The target is a bacterial DUF3781 domain-containing protein, or possibly one domain of it.

Target sequence: MTLGCHILCDRIAFMENKNALLENISQLHTTPMGVDRIRRNLNLGEDVADVVGWCRERVCDERAEITRNGKNWYCRIDGAIITVNAYCYTIITAHKA

Its site combines strand residues, including T83, N85 and I92, with loop residues H29 to T31, C88 and T90. Target K71 and R37 supply positive charge. The binder is an 80-residue minibinder that meets this surface mainly through helix 3.

Starting sequence: QLSKEQIKKKLIKEYKKAAEKRAKKAGKEGAEKAINDSIEEFNKYVEKYAEMGFSEKNIKELKLQMKAELVILEYELLNQ

All structures and binding outcomes here are computed, not measured. Each mutant is made from, and compared with, the best design so far, called the working design. Swaps always refer to binder residues.

E47D+E51K changes helix 2 glutamates that have no stable contact with the target. The pair is predicted to be about neutral for binding and is not kept. Neither new side chain engages the target, which probably explains the tolerance.

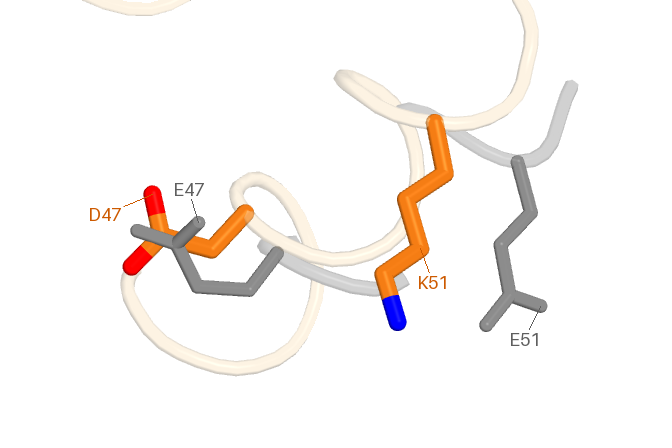
E47D+E51K, with old side chains gray and new ones orange; target residues, blue elsewhere, are too distant to appear. The close-ups each come from a single predicted structure, whose polar contacts are dashed; the text goes by what most predictions agree on, which may be fewer bonds.

V71M replaces a helix 3 valine resting against target C88 and T90. The mutant's predicted grip is far looser. No reliable bound arrangement emerges, perhaps because methionine is too long for the space valine fills.

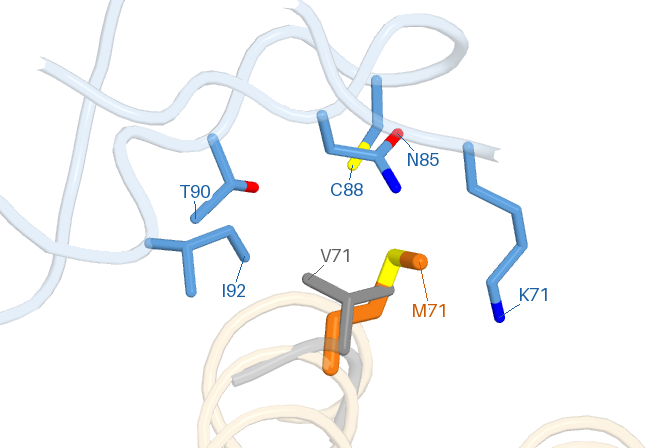
V71M beside target N85, C88, T90 and I92.

E69N+Y75F alters helix 3, where the glutamate touches target T31 and the tyrosine meets target I92 and T93. The modeled complex suggests tighter binding, and this mutant becomes the working design. Binder N69 stays against target T31, binder F75 lies on target T83 and I92, and binder Q65 gains a hydrogen bond to the backbone of target T30. Shedding a charge and a hydroxyl may make burial easier, although neither swap can be credited alone.

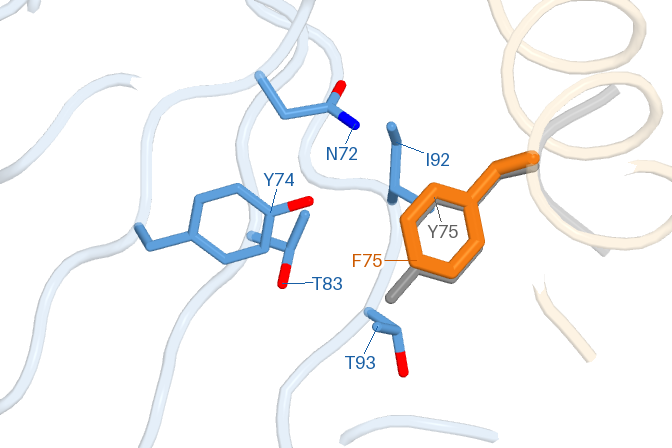
Y75F beside target T83, I92 and T93.

E32V+I72V replaces a helix 2 glutamate salt-bridged to target K71 and a helix 3 isoleucine lying on target T90 and I92. Predicted binding is far lower, with no dependable placement of the binder. Lost charge pairing and reduced nonpolar contact could both contribute.

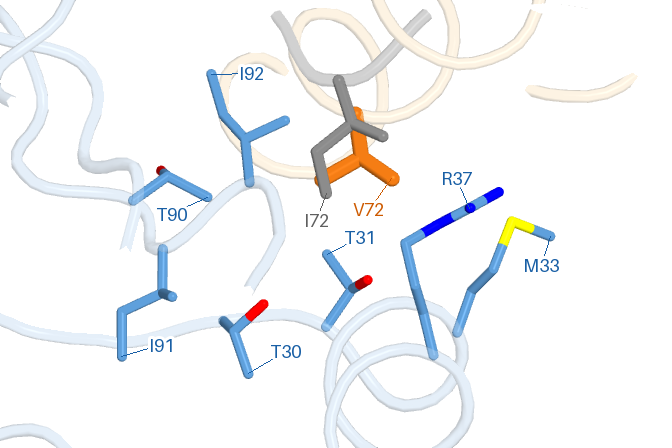
I72V beside target T31, T90 and I92.

L64P replaces a helix 3 leucine that leans on target H29. The swap is expected to make the design bind far worse. The complex is uncertain, but proline lacks the backbone NH needed for helical hydrogen bonding and may distort the main binding helix.

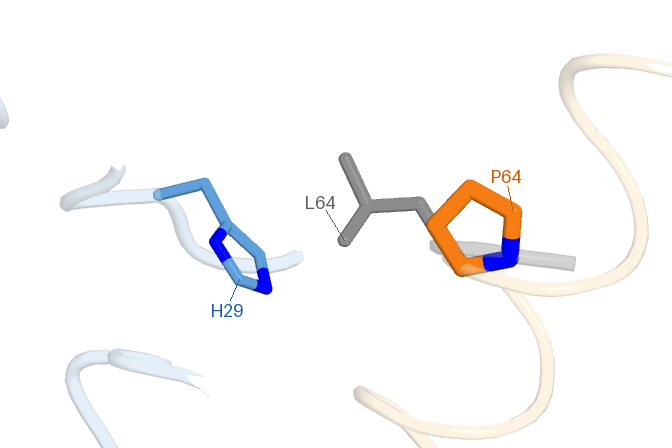
L64P beside target H29.

K16A+E32K changes a helix 1 lysine that grazes target M33 and the glutamate paired with target K71. With these swaps, the design becomes a weaker binder in the model. Binder A16 makes no lasting contact, while binder K32 sits near target K71, suggesting that repulsion replaces attraction.

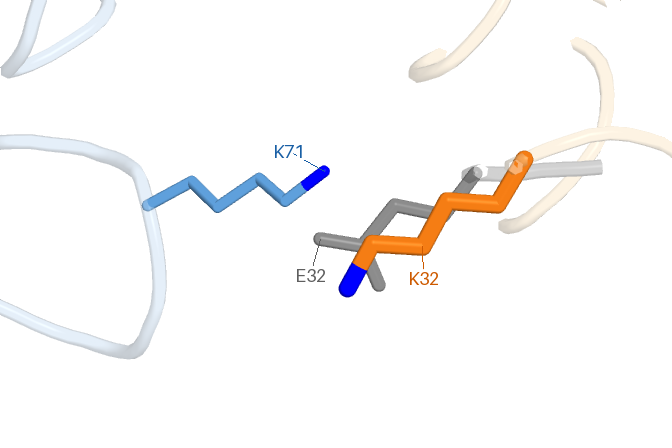
E32K beside target K71.

V71A+F75V shrinks the valine touching target N85, C88 and T90 and the phenylalanine touching target T83 and I92. The pair is a large setback for predicted binding. No trustworthy complex results, and the smaller side chains plausibly leave too much of this surface uncovered.

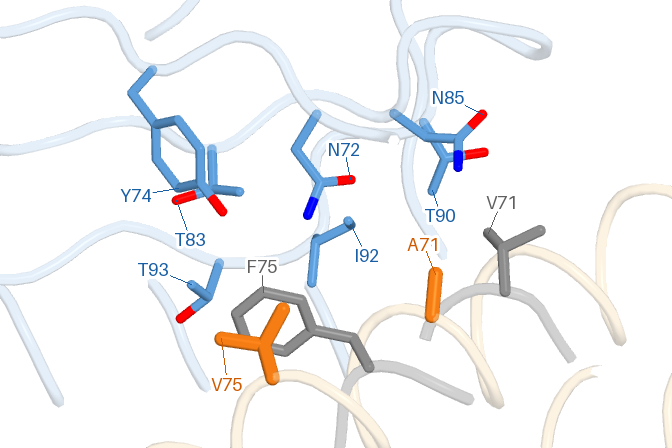
V71A+F75V beside target T83, N85, T90 and I92.

A68Q lengthens a helix 3 alanine that sits against target T90. The mutant's computed grip is much looser. Its position on the target is unresolved, possibly because glutamine cannot fit where the helix approaches so closely.

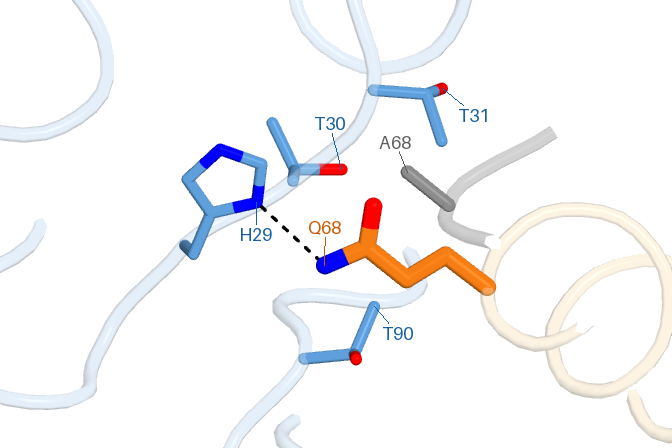
A68Q beside target H29, T31 and T90.

V71R puts arginine in place of the valine contacting target N85, C88 and T90. The model suggests that this greatly loosens binding. The new positive charge lies near target K71, so repulsion probably compounds the loss of a compact nonpolar side chain.

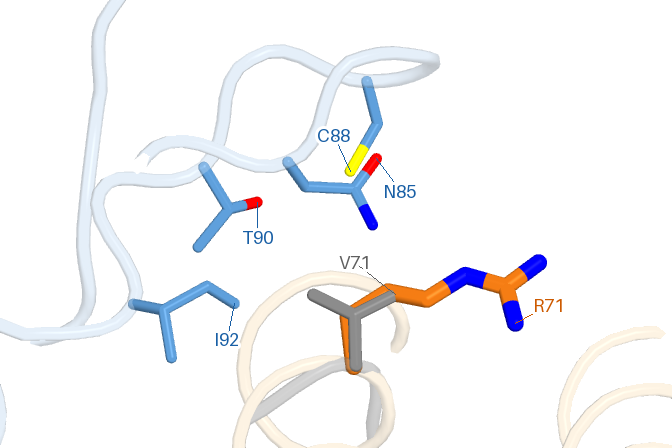
V71R beside target N85, C88 and T90.

K16A+F75L changes the lysine brushing target M33 and the ring lying on target T83 and I92. Computed binding is much lower, and the binder has no clear placement. Leucine may be a poor substitute for a flat aromatic face, though its effect is not separated from that of K16A.

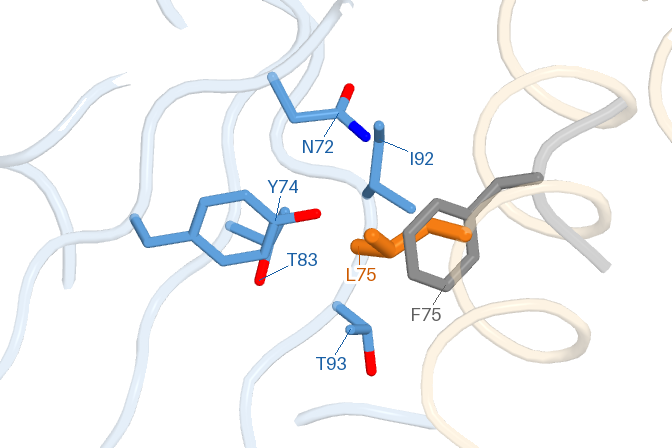
F75L beside target N72, T83 and I92.

E76D shortens a helix 3 glutamate that forms a salt bridge with target R37. The swap is predicted to improve binding and joins E69N+Y75F in the working design. Aspartate keeps the same bridge, so the contacts do not explain the gain. A shorter side chain may give up less freedom on pairing.

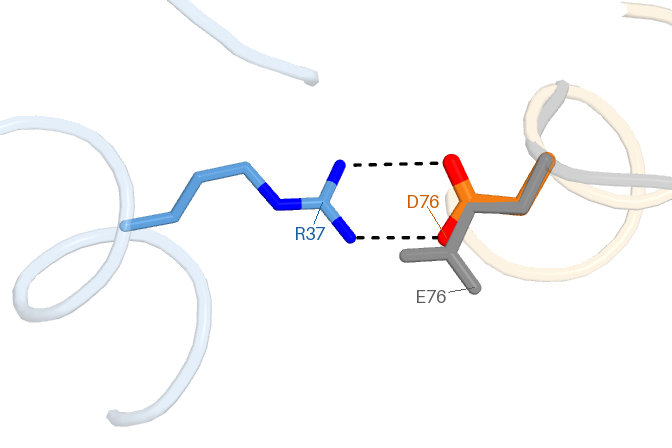
E76D beside target R37.

I72Y replaces the isoleucine lying on target T90 and I92. Once it is introduced, the design becomes a far weaker binder in the prediction. Tyrosine touches target R37 and I92, while binder N69 loses target T31 and binder D76 loses its bridge to target R37. The bulky ring appears to disrupt its neighbors.

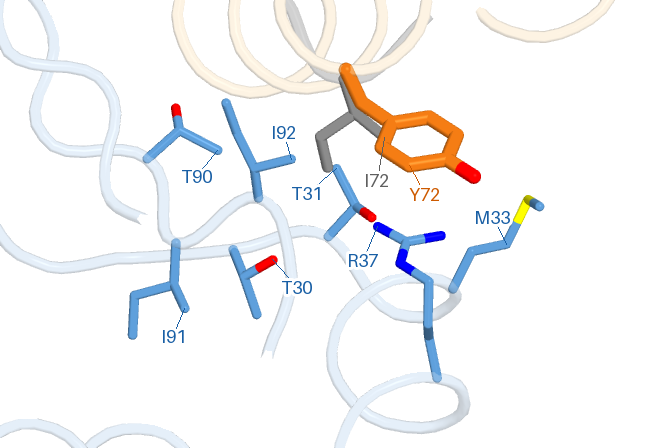
I72Y beside target T31, R37, T90 and I92.

I72L+E74R changes that same isoleucine and a helix 3 glutamate salt-bridged to target K71. Together they are a severe setback for modeled binding. No convincing complex forms. Arginine may repel target K71, and leucine's different branching may fit less well.

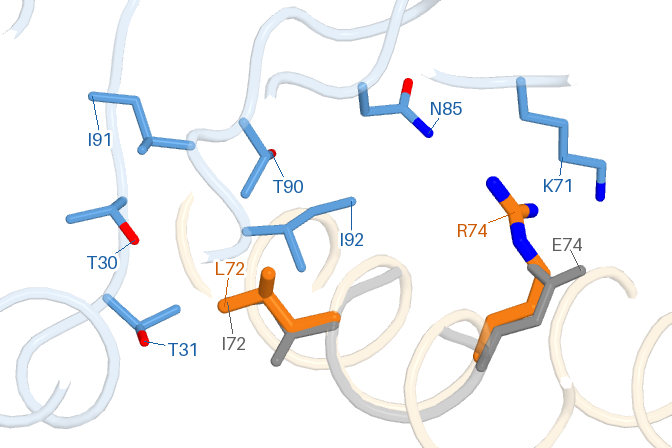
I72L+E74R, overlaid on the working design's pose, near target K71, T90 and I92.

E32Y+A68Y places tyrosines at a glutamate paired with target K71 and the alanine against target T90. The mutant's expected grip is far looser, and its bound geometry is uncertain. Crowding at binder position 68 would agree with A68Q, but removing the acid may also matter.

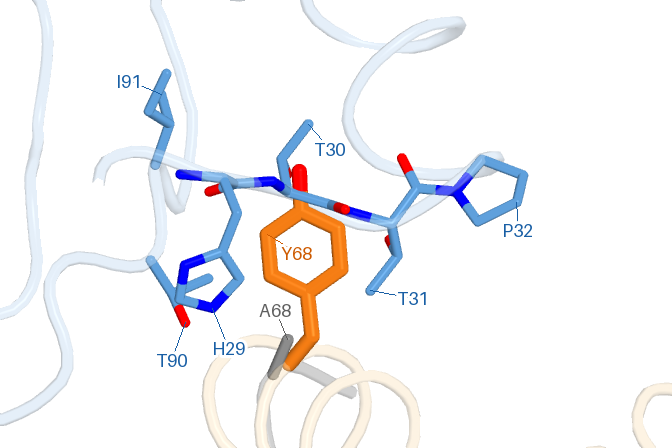
A68Y, overlaid on the working design's pose, near target H29, T31 and T90.

E32W+E74S replaces the glutamates that pair with target K71. The modeled complex points to looser binding. Tryptophan rests against that lysine, while serine makes no persistent contact. Nonpolar contact apparently does not make up for the lost charge pairing.

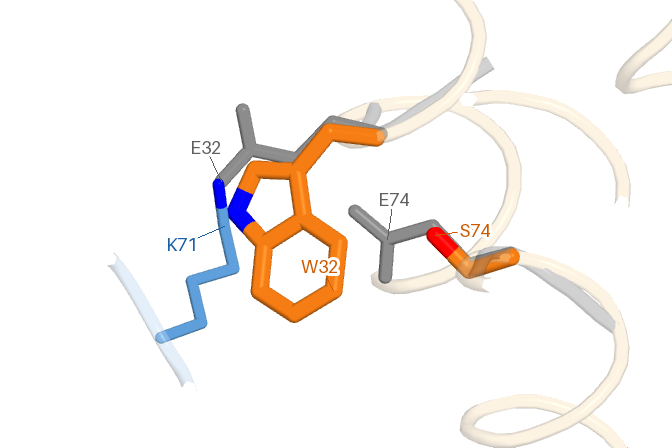
E32W+E74S beside target K71.

E32K+N69E reverses a charge paired with target K71 and restores glutamate where asparagine touches target T31. Predicted binding is sharply lower. Binder K32 only grazes target K71, and although binder E69 and now I72 touch target T31, binder Q65 loses its hydrogen bond to target T30. The lost polar interactions probably outweigh the added contact.

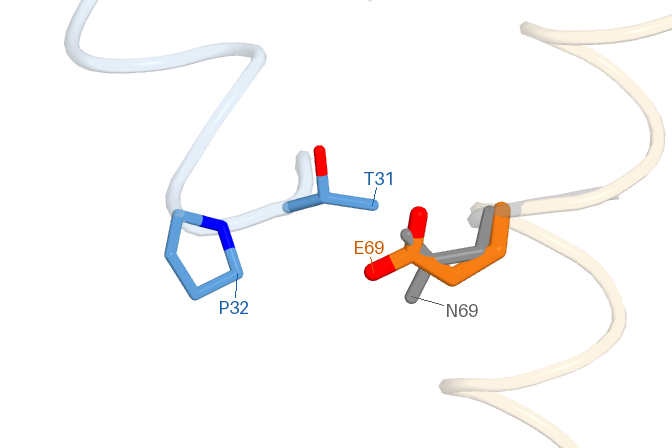
N69E beside target T31 and P32.

V71Q replaces the valine, which now sits against target N85, C88 and I92. The swap makes the design bind far worse in the model. Glutamine hydrogen-bonds to target T90 in place of those contacts. As with methionine and arginine, a longer side chain seems unable to reproduce valine's fit.

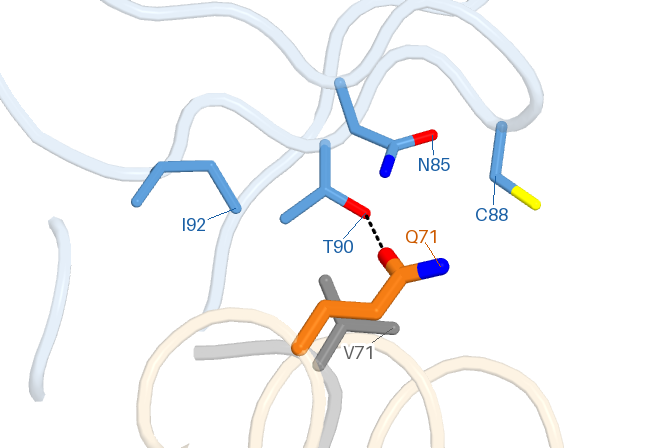
V71Q beside target N85, C88, T90 and I92.

A68S+E74Y changes the alanine on target T90 and a glutamate bridged to target K71. With both introduced, the design is predicted to be a much weaker binder. Serine stays against target T90 and hydrogen-bonds to it and to target H29, while tyrosine lies against target K71. Binder I72 gains target T31, but binder Q65 and N69 lose target T30 and T31, respectively. The new contacts seem not to repay this rearrangement and the missing salt bridge.

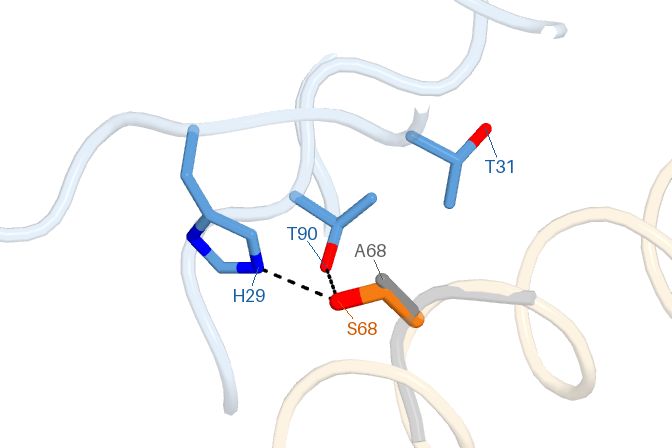
A68S beside target H29, T31 and T90.

The best design overall carries E69N+Y75F+E76D. It is predicted to bind far better than the start, with a confidently modeled interface.

Final sequence: QLSKEQIKKKLIKEYKKAAEKRAKKAGKEGAEKAINDSIEEFNKYVEKYAEMGFSEKNIKELKLQMKANLVILEFDLLNQ

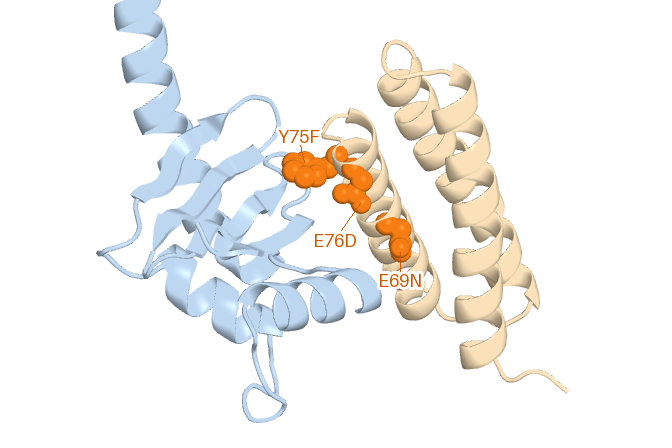
The final complex, with the target pale blue, the binder pale orange and the E69N+Y75F+E76D side chains as orange spheres.

The predictions favor an unbroken helix 3 with a closely fitted nonpolar face. On the binder, this means L64 against target H29, a small A68 against target T90, a compact V71 against target N85, C88 and I92, a branched I72 against target T90 and I92, and an aromatic F75 against target N72, T83 and I92.

Around that core, they favor neutral amides at binder Q65 and N69, facing target T30 and T31, while binder K67, never varied, touches target C88. Acids suit the target's positive charges, with binder E32 and E74 pairing with target K71 and the shorter binder D76 with target R37.

The predictions argue against proline in the binding helix, larger side chains at binder positions 68, 71 and 72, and positive charge near target K71. Shrinking the nonpolar core also appears unfavorable, though that evidence comes only from paired swaps. In these mutants, a new hydrogen bond gained at the cost of existing contacts is a poor trade.